Edits to an antibody Fv directed at an Actinomycetes head decoration protein

Target, the head decoration protein (possibly a single domain of it): MTDIGVYETQFQSENLAWDLSSPGVPFTDGGTLDVSLFTQAQHFAKGYIPAGTVLGKKTSTGLLGPYLNTASDGRETAVGILRASVHVIQPNGTQKAKVGCALLKAFAVISVSKLPFTSATAAAGGYIDTAGQADLPTIFFAA

Starting Fv: VH: QVQLQESGPGLVAPSQSLSITCTVSGFSLTKAVINWVRQPPGKGLEWLGMILTDGDTYYNSALKSRLSISKDNSKSQVFLKMNSLHTDDTARYYCAREYQRSFDYWGQGTTVTVSS VL: DIVLTQSPASLSASVGETVTITCRASGNIYKLLAWYQQKQGKSPQLLVYYADNLADGVPSRFSGSGSGTQYSLKINSLQPDDFGSYYCQHHYKEPYTFGGGTKLEIK

This is the structural model for those sequences.
């Protein structure tokens, strides 16, 4: 008999309270984060970029960084929401340059108030605003 | 300022194909999701399908074998094609923009009559 | 496919009355339900999204409610402009089906 309590504790270490979607309904896709586009103090102070980070795509590389409406490199258009937290600091203390990820692209229901970032906590991006919501028309953003 | 307008053939013979163009203005198709809906005379609304921002399409399963949706982002146009027409395909056809899981702007619709 | 059952199919009411239209889903749609108004000869117009959010410009006498499989549209103090047809639609998963409609007529 598997230990259901241990299994649930492992899932509870991921903060997924922002994801109100029915299981299996949202469309997810794969991508690659360019960690150099993120700020350690704002985005991965604990060594990982948290699930719920809003992502934009840098057009010159096709790599993902934080969505920021005032960007000019392609990240001004939201393309999805990071589905699971991604560790970017290795055990020896070095930062990974690129990391594979999964993102929610469509048919999701998202609690805005429970997302990991705001403009106050992450001025360099990764939070949602009205313009970013408009970029993701098949995602519903609930208060 | 947001506007959608359908144009289609009006009268079409059975077994032939229907092509309808939805021309949009006031927003970019690269950032929009467009849905197609039809309404037979005196009847309710029927969802036909959709095209996402990246061009992926989804269709009503009852009609999937006969439907094709495509778009040209540079011309601000979305296309609906339906093959093997029946008289039951007589309807007013609409395109609509999806935002926040609802259709916030609709075209005026174009009537297609399938008759011999 | 999710089936939406709208009731009543038609309804007669007087100006100033309050009416309620219901929409029942064949399965949980998690509040992903919209309401549309269609006046004769016109395109549908969005009234309510996510079960209970009013679309921009919609008078506050309209309200939506519900969760799970049961949803309602309420129209307080009917005005002459409110007569027409009303449709619910879900956006849970494709196909995004509509209810059969409710025709609201002046008594």
């Amino acid at each position: 008999m598997t230990d259901i309590g241990v299994y649930e504790t492992q899932f509870q270490s991921e903060n997924l309270a922002w994801d109100l979607s029915s299981p299996g309904v949202p469309f997810t896709d794969g991508g690659t984060l360019d960690v150099s586009l993120f700020t350690q103090a704002q985005h991965f102070a604990k060594g990982y970029i948290p699930a719920g980070t809003v992502l934009g795509k840098k057009t010159s590389t096709g790599l993902l960084g934080p969505y920021l409406n005032t960007a000019s490199d392609g990240r001004e258009t939201a393309v999805g929401i990071l589905r699971a937290s991604v560790h970017v600091i290795q055990p020896n203390g070095t930062q990974k340059a690129k990391v594979g990820c999964a993102l929610l692209k469509a048919f999701a229901v998202i609690s805005v108030s429970k997302l990991p970032f705001t403009s106050a906590t992450a001025a360099a991006g990764g939070y949602i605003d009205t313009a970013g919501q408009a970029d993701l028309p098949t995602i519903f953003f609930a208060a | 300022q947001v506007q959608l307008q359908e144009s289609g053939p009006g009268l079409v013979a059975p077994s032939q194909s229907l092509s309808i163009t939805c021309t949009v203005s006031g927003f970019s198709l690269t950032k929009a999701v467009i849905n197609w809906v039809r309404q037979p005379p005196g009847k309710g609304l029927e969802w036909l399908g959709m095209i996402l921002t990246d061009g992926d399409t989804y269709y009503n399963s009852a009609l999937k074998s006969r439907l094709s949706i495509s778009k040209d982002n540079s011309k601000s146009q979305v296309f609906l094609k339906m093959n093997s027409l029946h008289t039951d395909d007589t309807a007013r056809y609409y395109c609509a923009r999806e935002y926040q899981r609802s259709f916030d702007y609709w075209g005026q619709g174009t009537t297609v009559t399938v008759s011999s | 496919d999710i089936v939406l059952t709208q009731s009543p199919a038609s309804l007669s009411a007087s100006v100033g009355e309050t009416v309620t239209i219901t929409c029942r889903a064949s399965g949980n749609i998690y509040k992903l339900l919209a309401w549309y108004q269609q006046k004769q000869g016109k395109s549908p117009q969005l009234l309510v999204y996510y079960a209970d959010n009013l679309a921009d410009g919609v008078p506050s006498r309209f309200s939506g409610s519900g969760s799970g499989t049961q949803y309602s549209l309420k129209i307080n103090s009917l005005q002459p402009d409110d007569f027409g047809s009303y449709y619910c639609q879900h956006h849970y998963k494709e196909p995004y089906t509509f209810g059969g409609g409710t025709k609201l007529e002046i008594k």

The site centres on two target loop segments, F107 and P137–T138, flanked by the strand residues K105, V109, I139 and F140 and the helical residues A134 and D135. The starting design also reaches S22, V25 and T77, all in loops. Binder residues are marked heavy or light, and unmarked residues belong to the target. Numbering is sequential along each chain and follows no antibody scheme. All structures and outcomes are computed, not measured by experiment.

Round 1. Heavy Y58S + light Y49S replaces two tyrosines, which rest on F107 and F140 respectively. The predicted affinity of the variant comes out about even with the starting design, which remains the current lead. Heavy S58 only grazes F27, and light S49 has no stable partner. The pose shifts and brings heavy M50 and heavy L52 against F27, which may offset the lost rings.

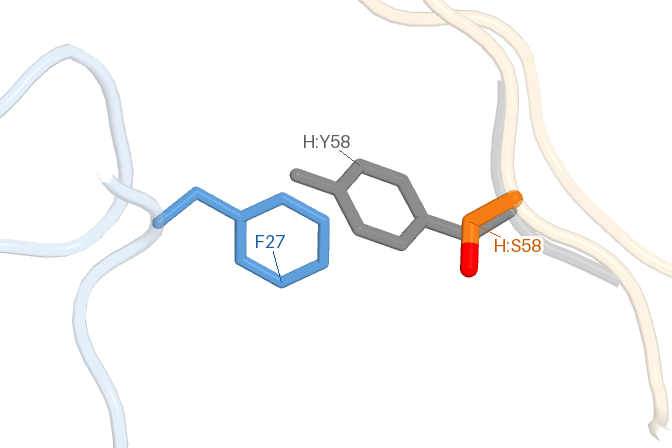
Heavy Y58S near target F27, with the old binder laid onto the new pose; in close-ups the old side chain is gray, the new one orange and target residues blue. Throughout, dashed lines are the polar contacts of just the one model drawn; only those that persist from model to model count as bonds in the text.

Round 2. Heavy T53L + heavy D54N alters a threonine lying against P137 and an aspartate salt-bridged to K105. The pair is likely a large setback and is dropped. The variant cannot be placed reliably on the target. Lost charge or added bulk could be responsible, but the two are not separated.

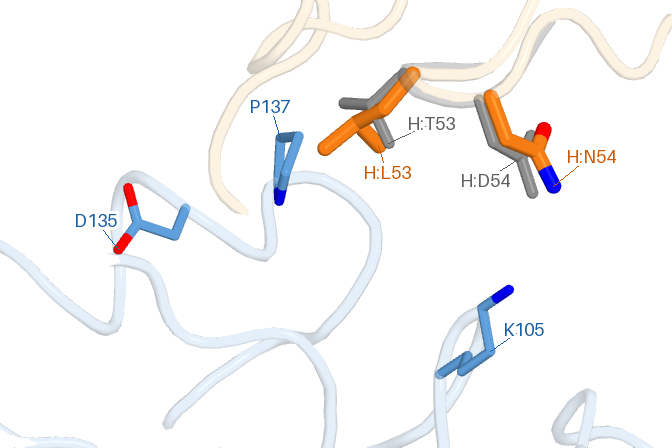
Heavy T53L + heavy D54N, laid onto the earlier design's pose, with target K105, D135 and P137.

Round 3. Light Y30D puts an aspartate in place of a tyrosine that leans on S22. Evaluated for its effect on binding, the edit receives a favorable prediction and enters the current lead. Light D30 hydrogen-bonds to S22, as does light Y92, and heavy R101 gains hydrogen bonds to the backbone of F107 and A108. A small acceptor probably suits the serine hydroxyl better than a bulky ring does here.

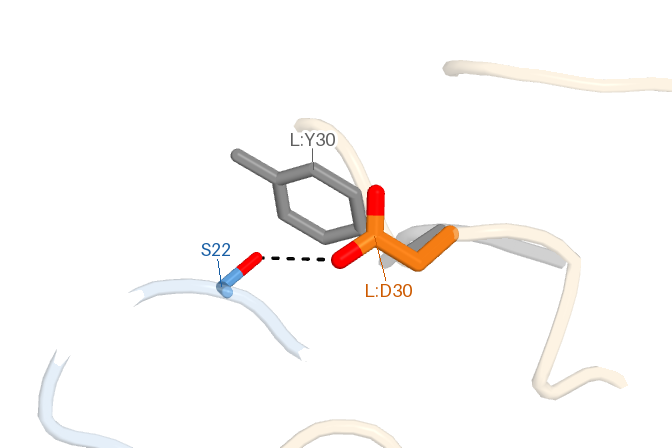
Light Y30D beside target S22.

Round 4. Heavy E98L + heavy R101I removes two charges from CDR-H3. The glutamate skims P137 and T138, while the arginine lies along F107 and T138–F140 and hydrogen-bonds to the target backbone. Built from the current lead, the variant is modelled as neither stronger nor weaker, and is not kept. Heavy L98 meets F107 and T138, and heavy I101 touches F107 and F140 without the hydrogen bonds. New nonpolar contact, including that of CDR-H2 with F27, may balance the loss.

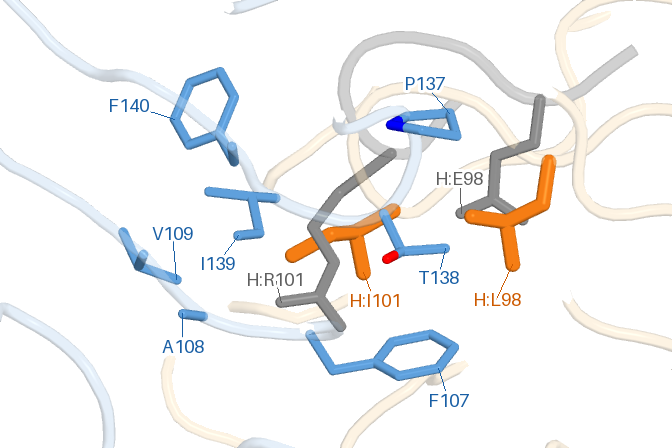
Heavy E98L + heavy R101I with target F107–V109 and P137–F140.

Round 5. Light Y49F + light Y50I changes two tyrosines that contact F140, the second also reaching V109. Set against the current lead, the computed affinity comes out about level, so the lead stands. Neither new side chain holds a steady contact. As in round 1, the pose moves and heavy M50 and heavy L52 pick up F27, possibly in compensation.

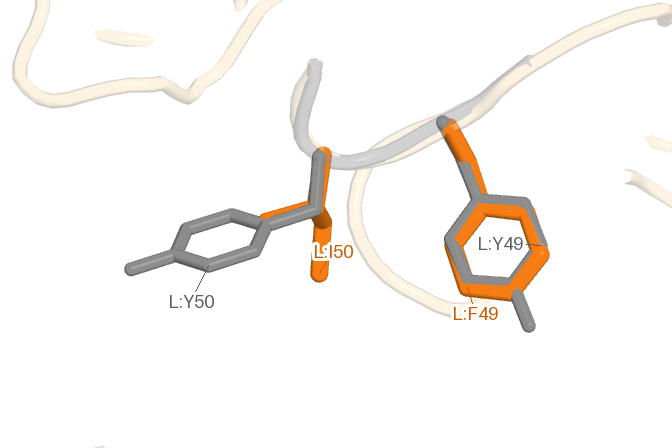
Light Y49F + light Y50I, with the old binder laid onto the new pose.

Round 6. Heavy V33I + heavy L52M enlarges a valine seated on P137 and T138 and swaps a leucine on F107 for an unbranched side chain. This is predicted to be a severe setback, and neither edit is retained. No dependable pose emerges to explain it. Since both edits preserve hydrophobicity, shape may matter closely at one or both positions.

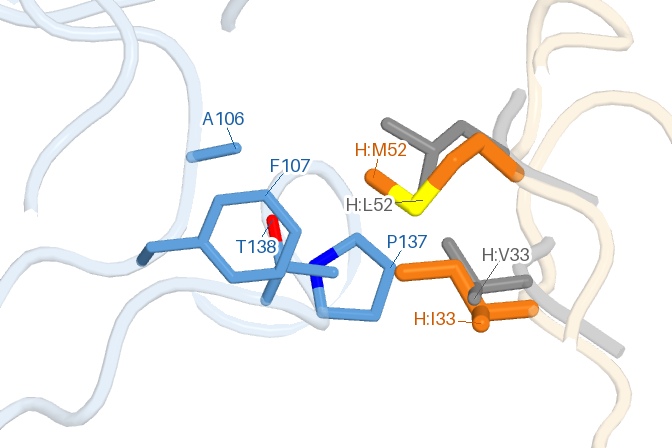
Heavy V33I + heavy L52M with target A106, F107, P137 and T138.

Round 7. Heavy K31S + light N53V replaces a lysine that touches T77 and pairs with D135, along with an asparagine at the fringe of F140. The computed call on binding is strongly unfavorable, and the current lead is unchanged. The variant's placement is uncertain. Loss of the salt bridge is a plausible cause, although the light edit cannot be excluded.

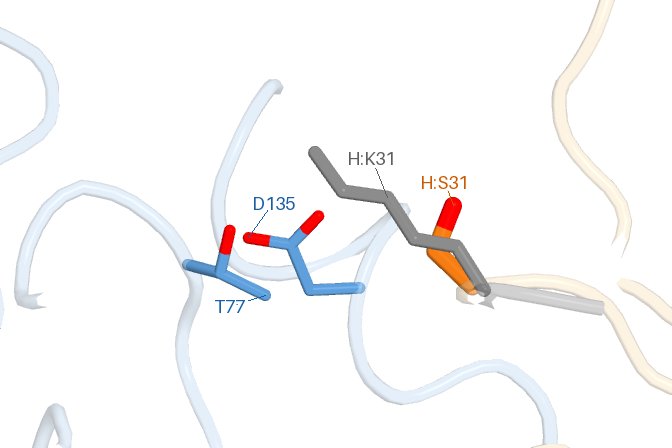
Heavy K31S with target T77 and D135.

Round 8. Heavy L52S + light Y49F makes the leucine on F107 small and polar and takes the hydroxyl from a tyrosine on F140. The variant is expected to be much the weaker binder and is set aside. It yields no trustworthy pose. The serine is the more drastic change and may leave F107 poorly covered, but this round does not isolate it.

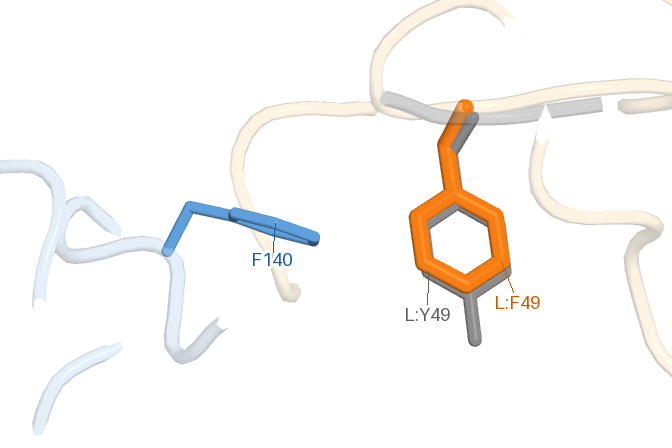
Light Y49F beside target F140.

Round 9. Heavy E98Y + light Y92R replaces the glutamate near P137 and T138 and a tyrosine that contacts V25 and hydrogen-bonds to S22. Predicted affinity comes out roughly even, and the edits are not adopted. Heavy Y98 presses against F107, P137 and T138, while light R92 keeps the S22 bond but loses V25. Heavy Y58 leaves F107, and CDR-H3 gives up some hydrogen bonding to the target backbone, so gains and losses may cancel.

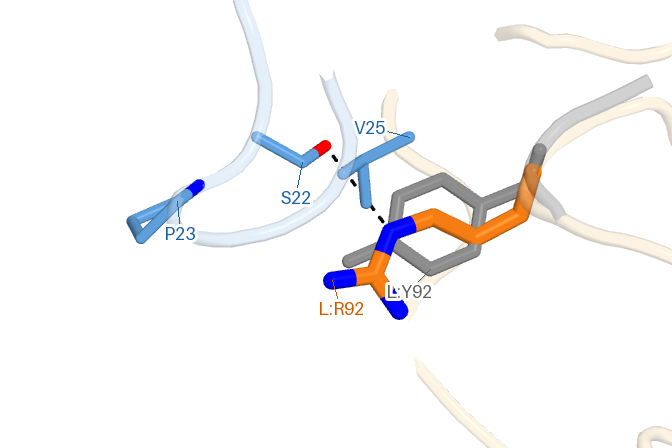
Light Y92R with target S22, P23 and V25.

Round 10. Heavy E98Y + heavy Y99M combines the same glutamate edit with replacement of the tyrosine covering A134 and P137. The combination is likely a major setback and is discarded. No reliable pose is found. Because heavy E98Y is tolerated in round 9, suspicion falls on losing the ring at heavy 99, or on the two edits together.

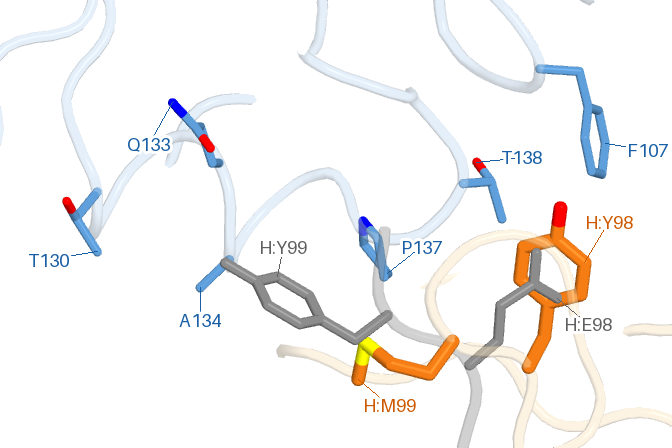
Heavy E98Y + heavy Y99M with target F107, A134, P137 and T138.

Round 11. Heavy D54E + light Y92F lengthens an aspartate that has no steady contact in the current lead and removes the hydroxyl from the tyrosine on S22 and V25. The prediction for binding is favorable, and both edits are carried forward. Heavy E54 forms a salt bridge with K105, and light F92 stays against S22 and V25 without the hydrogen bond. The longer reach of glutamate may explain the gain, though neither edit is tested alone.

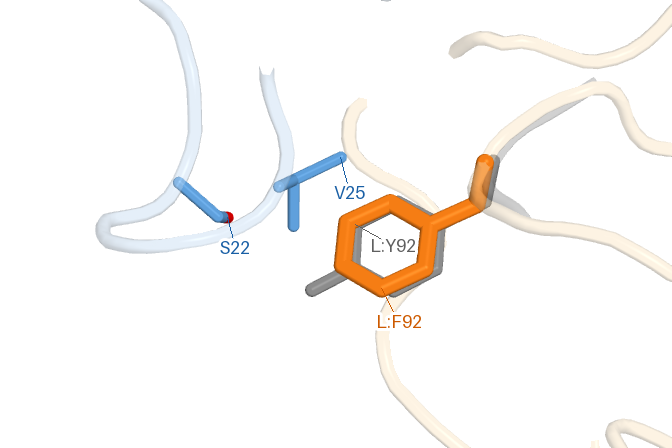
Light Y92F with target S22 and V25.

Round 12. Light Y49F, now alone, edits the framework tyrosine on F140. The variant is predicted to bind about as well as the current lead, which keeps its tyrosine. Light F49 still contacts F140, so the hydroxyl appears dispensable. This points to heavy L52S as the likelier cause of the loss in round 8.

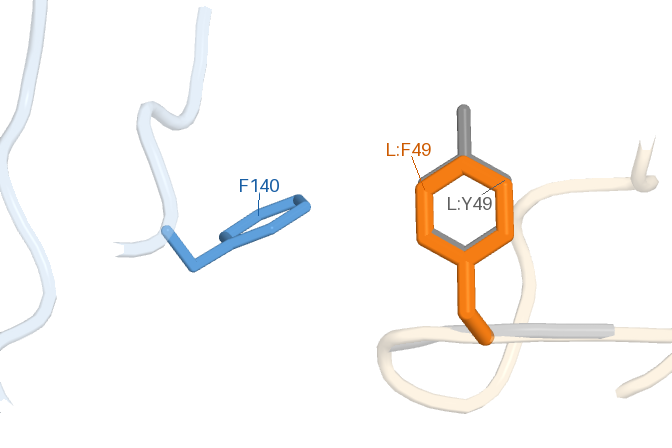
Light Y49F with target F140.

Round 13. Heavy Y58F + heavy Y99F removes the hydroxyls from one ring on F107 and another on A134 and P137. The variant comes out ahead in predicted affinity and becomes the current lead. Both rings keep their partners, and heavy F58, heavy L52 and heavy D56 gain contact with F27. Heavy E54 adds a salt bridge to K57, while heavy R101 loses I139 and its bonds to the F107 and A108 backbone. Less polar rings may sit better on these hydrophobic surfaces, but the credit belongs to the pair.

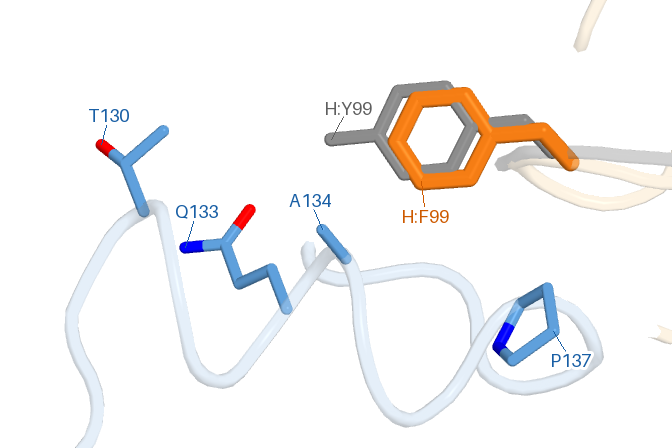
Heavy Y99F with target T130, Q133, A134 and P137.

Round 14. Light Y50I exchanges a ring on F140 for a branched aliphatic side chain. The edit is likely a setback and is not kept. Light I50 still touches F140, but heavy L52 loses F107, heavy T53 loses P137 and heavy F99 loses A134. Heavy D56 also approaches the like-charged D29. The cost seems indirect and dependent on context, since the same edit is tolerated alongside light Y49F in round 5.

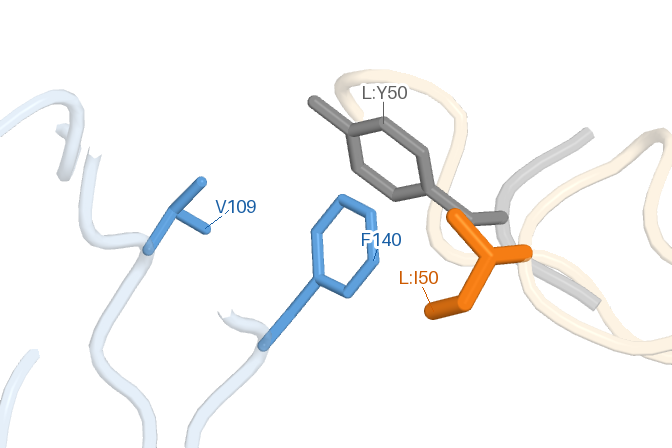
Light Y50I with target V109 and F140.

Round 15. Heavy L52T shortens the leucine that now lies against both F27 and F107. The predicted effect on binding is strongly unfavorable, and the leucine stays. Heavy T52 makes no lasting contact, and the bridge from heavy E54 to K57 disappears. Threonine is probably too short and polar to engage the two rings.

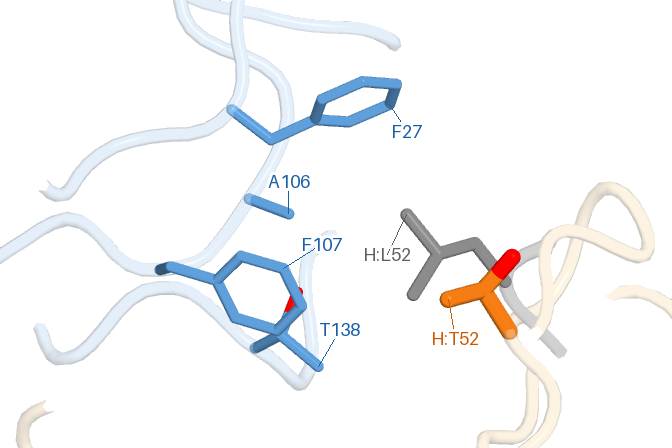
Heavy L52T with target F27, A106, F107 and T138.

Round 16. Heavy L52F puts an aromatic ring in place of the same leucine on F27 and F107. The variant is modelled as a far weaker binder than the current lead and is dropped. Heavy F52 touches A106 and F107 but not F27. Heavy T53 loses P137 and heavy D56 loses F27, although heavy R101 gains I139 and F140. The larger ring seems to disturb the seating of CDR-H2.

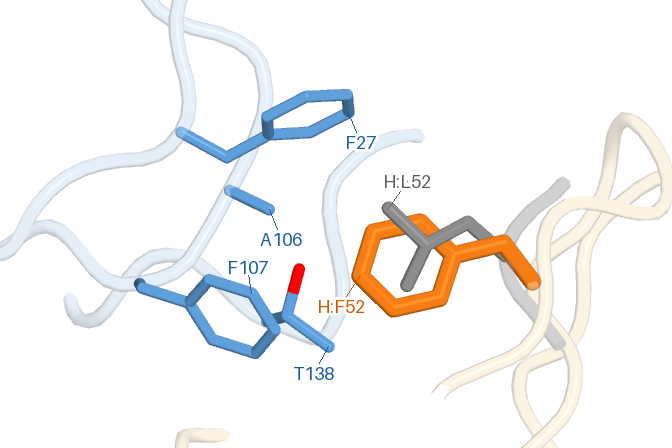
Heavy L52F with target F27, A106, F107 and T138.

The best design is the lead from round 13, carrying heavy D54E + heavy Y58F + heavy Y99F + light Y30D + light Y92F. It is predicted to bind far better than the starting design, and its interface is modelled with confidence.

Final Fv: VH: QVQLQESGPGLVAPSQSLSITCTVSGFSLTKAVINWVRQPPGKGLEWLGMILTEGDTFYNSALKSRLSISKDNSKSQVFLKMNSLHTDDTARYYCAREFQRSFDYWGQGTTVTVSS VL: DIVLTQSPASLSASVGETVTITCRASGNIDKLLAWYQQKQGKSPQLLVYYADNLADGVPSRFSGSGSGTQYSLKINSLQPDDFGSYYCQHHFKEPYTFGGGTKLEIK

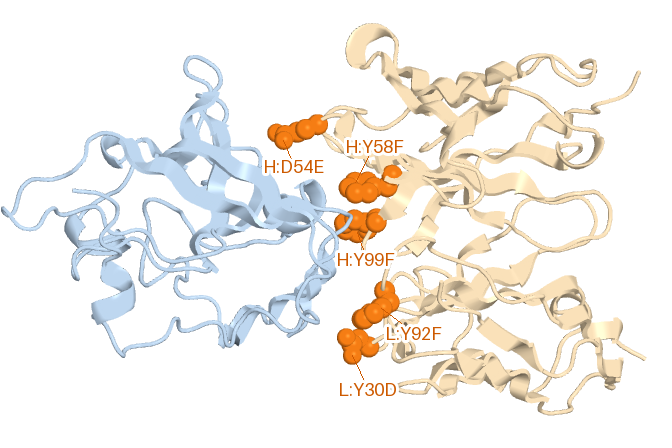
The whole final complex, with the target pale blue, the binder pale orange and the side chains that differ from the start as orange spheres.

The predictions favor a closely fitted hydrophobic centre. F27 and F107 are covered by leucine at heavy 52 and phenylalanine at heavy 58, with heavy M50 and light Y96 also on F107. The patch around P137 takes phenylalanine at heavy 99, together with heavy V33, heavy T53 and a backbone hydrogen bond from heavy Q100. Rings at light 49 and light 50 meet F140, and phenylalanine at light 92 lies on S22 and V25.

Around this centre, the favored design matches polar partners: aspartate at light 30 for S22, glutamate at heavy 54 for K57 and K105, aspartate at heavy 56 for K105, and lysine at heavy 31 for D135. Of the adopted edits, only light Y30D shows its predicted benefit in isolation.

The predictions argue most clearly against replacing heavy L52, where both a smaller polar residue and a larger aromatic one fare far worse. Isoleucine at light 50 is also disfavored in the final context. Paired edits suggest, less firmly, avoiding loss of charge at heavy 31 or heavy 54, extra bulk at heavy 33 or heavy 53, and loss of the ring at heavy 99.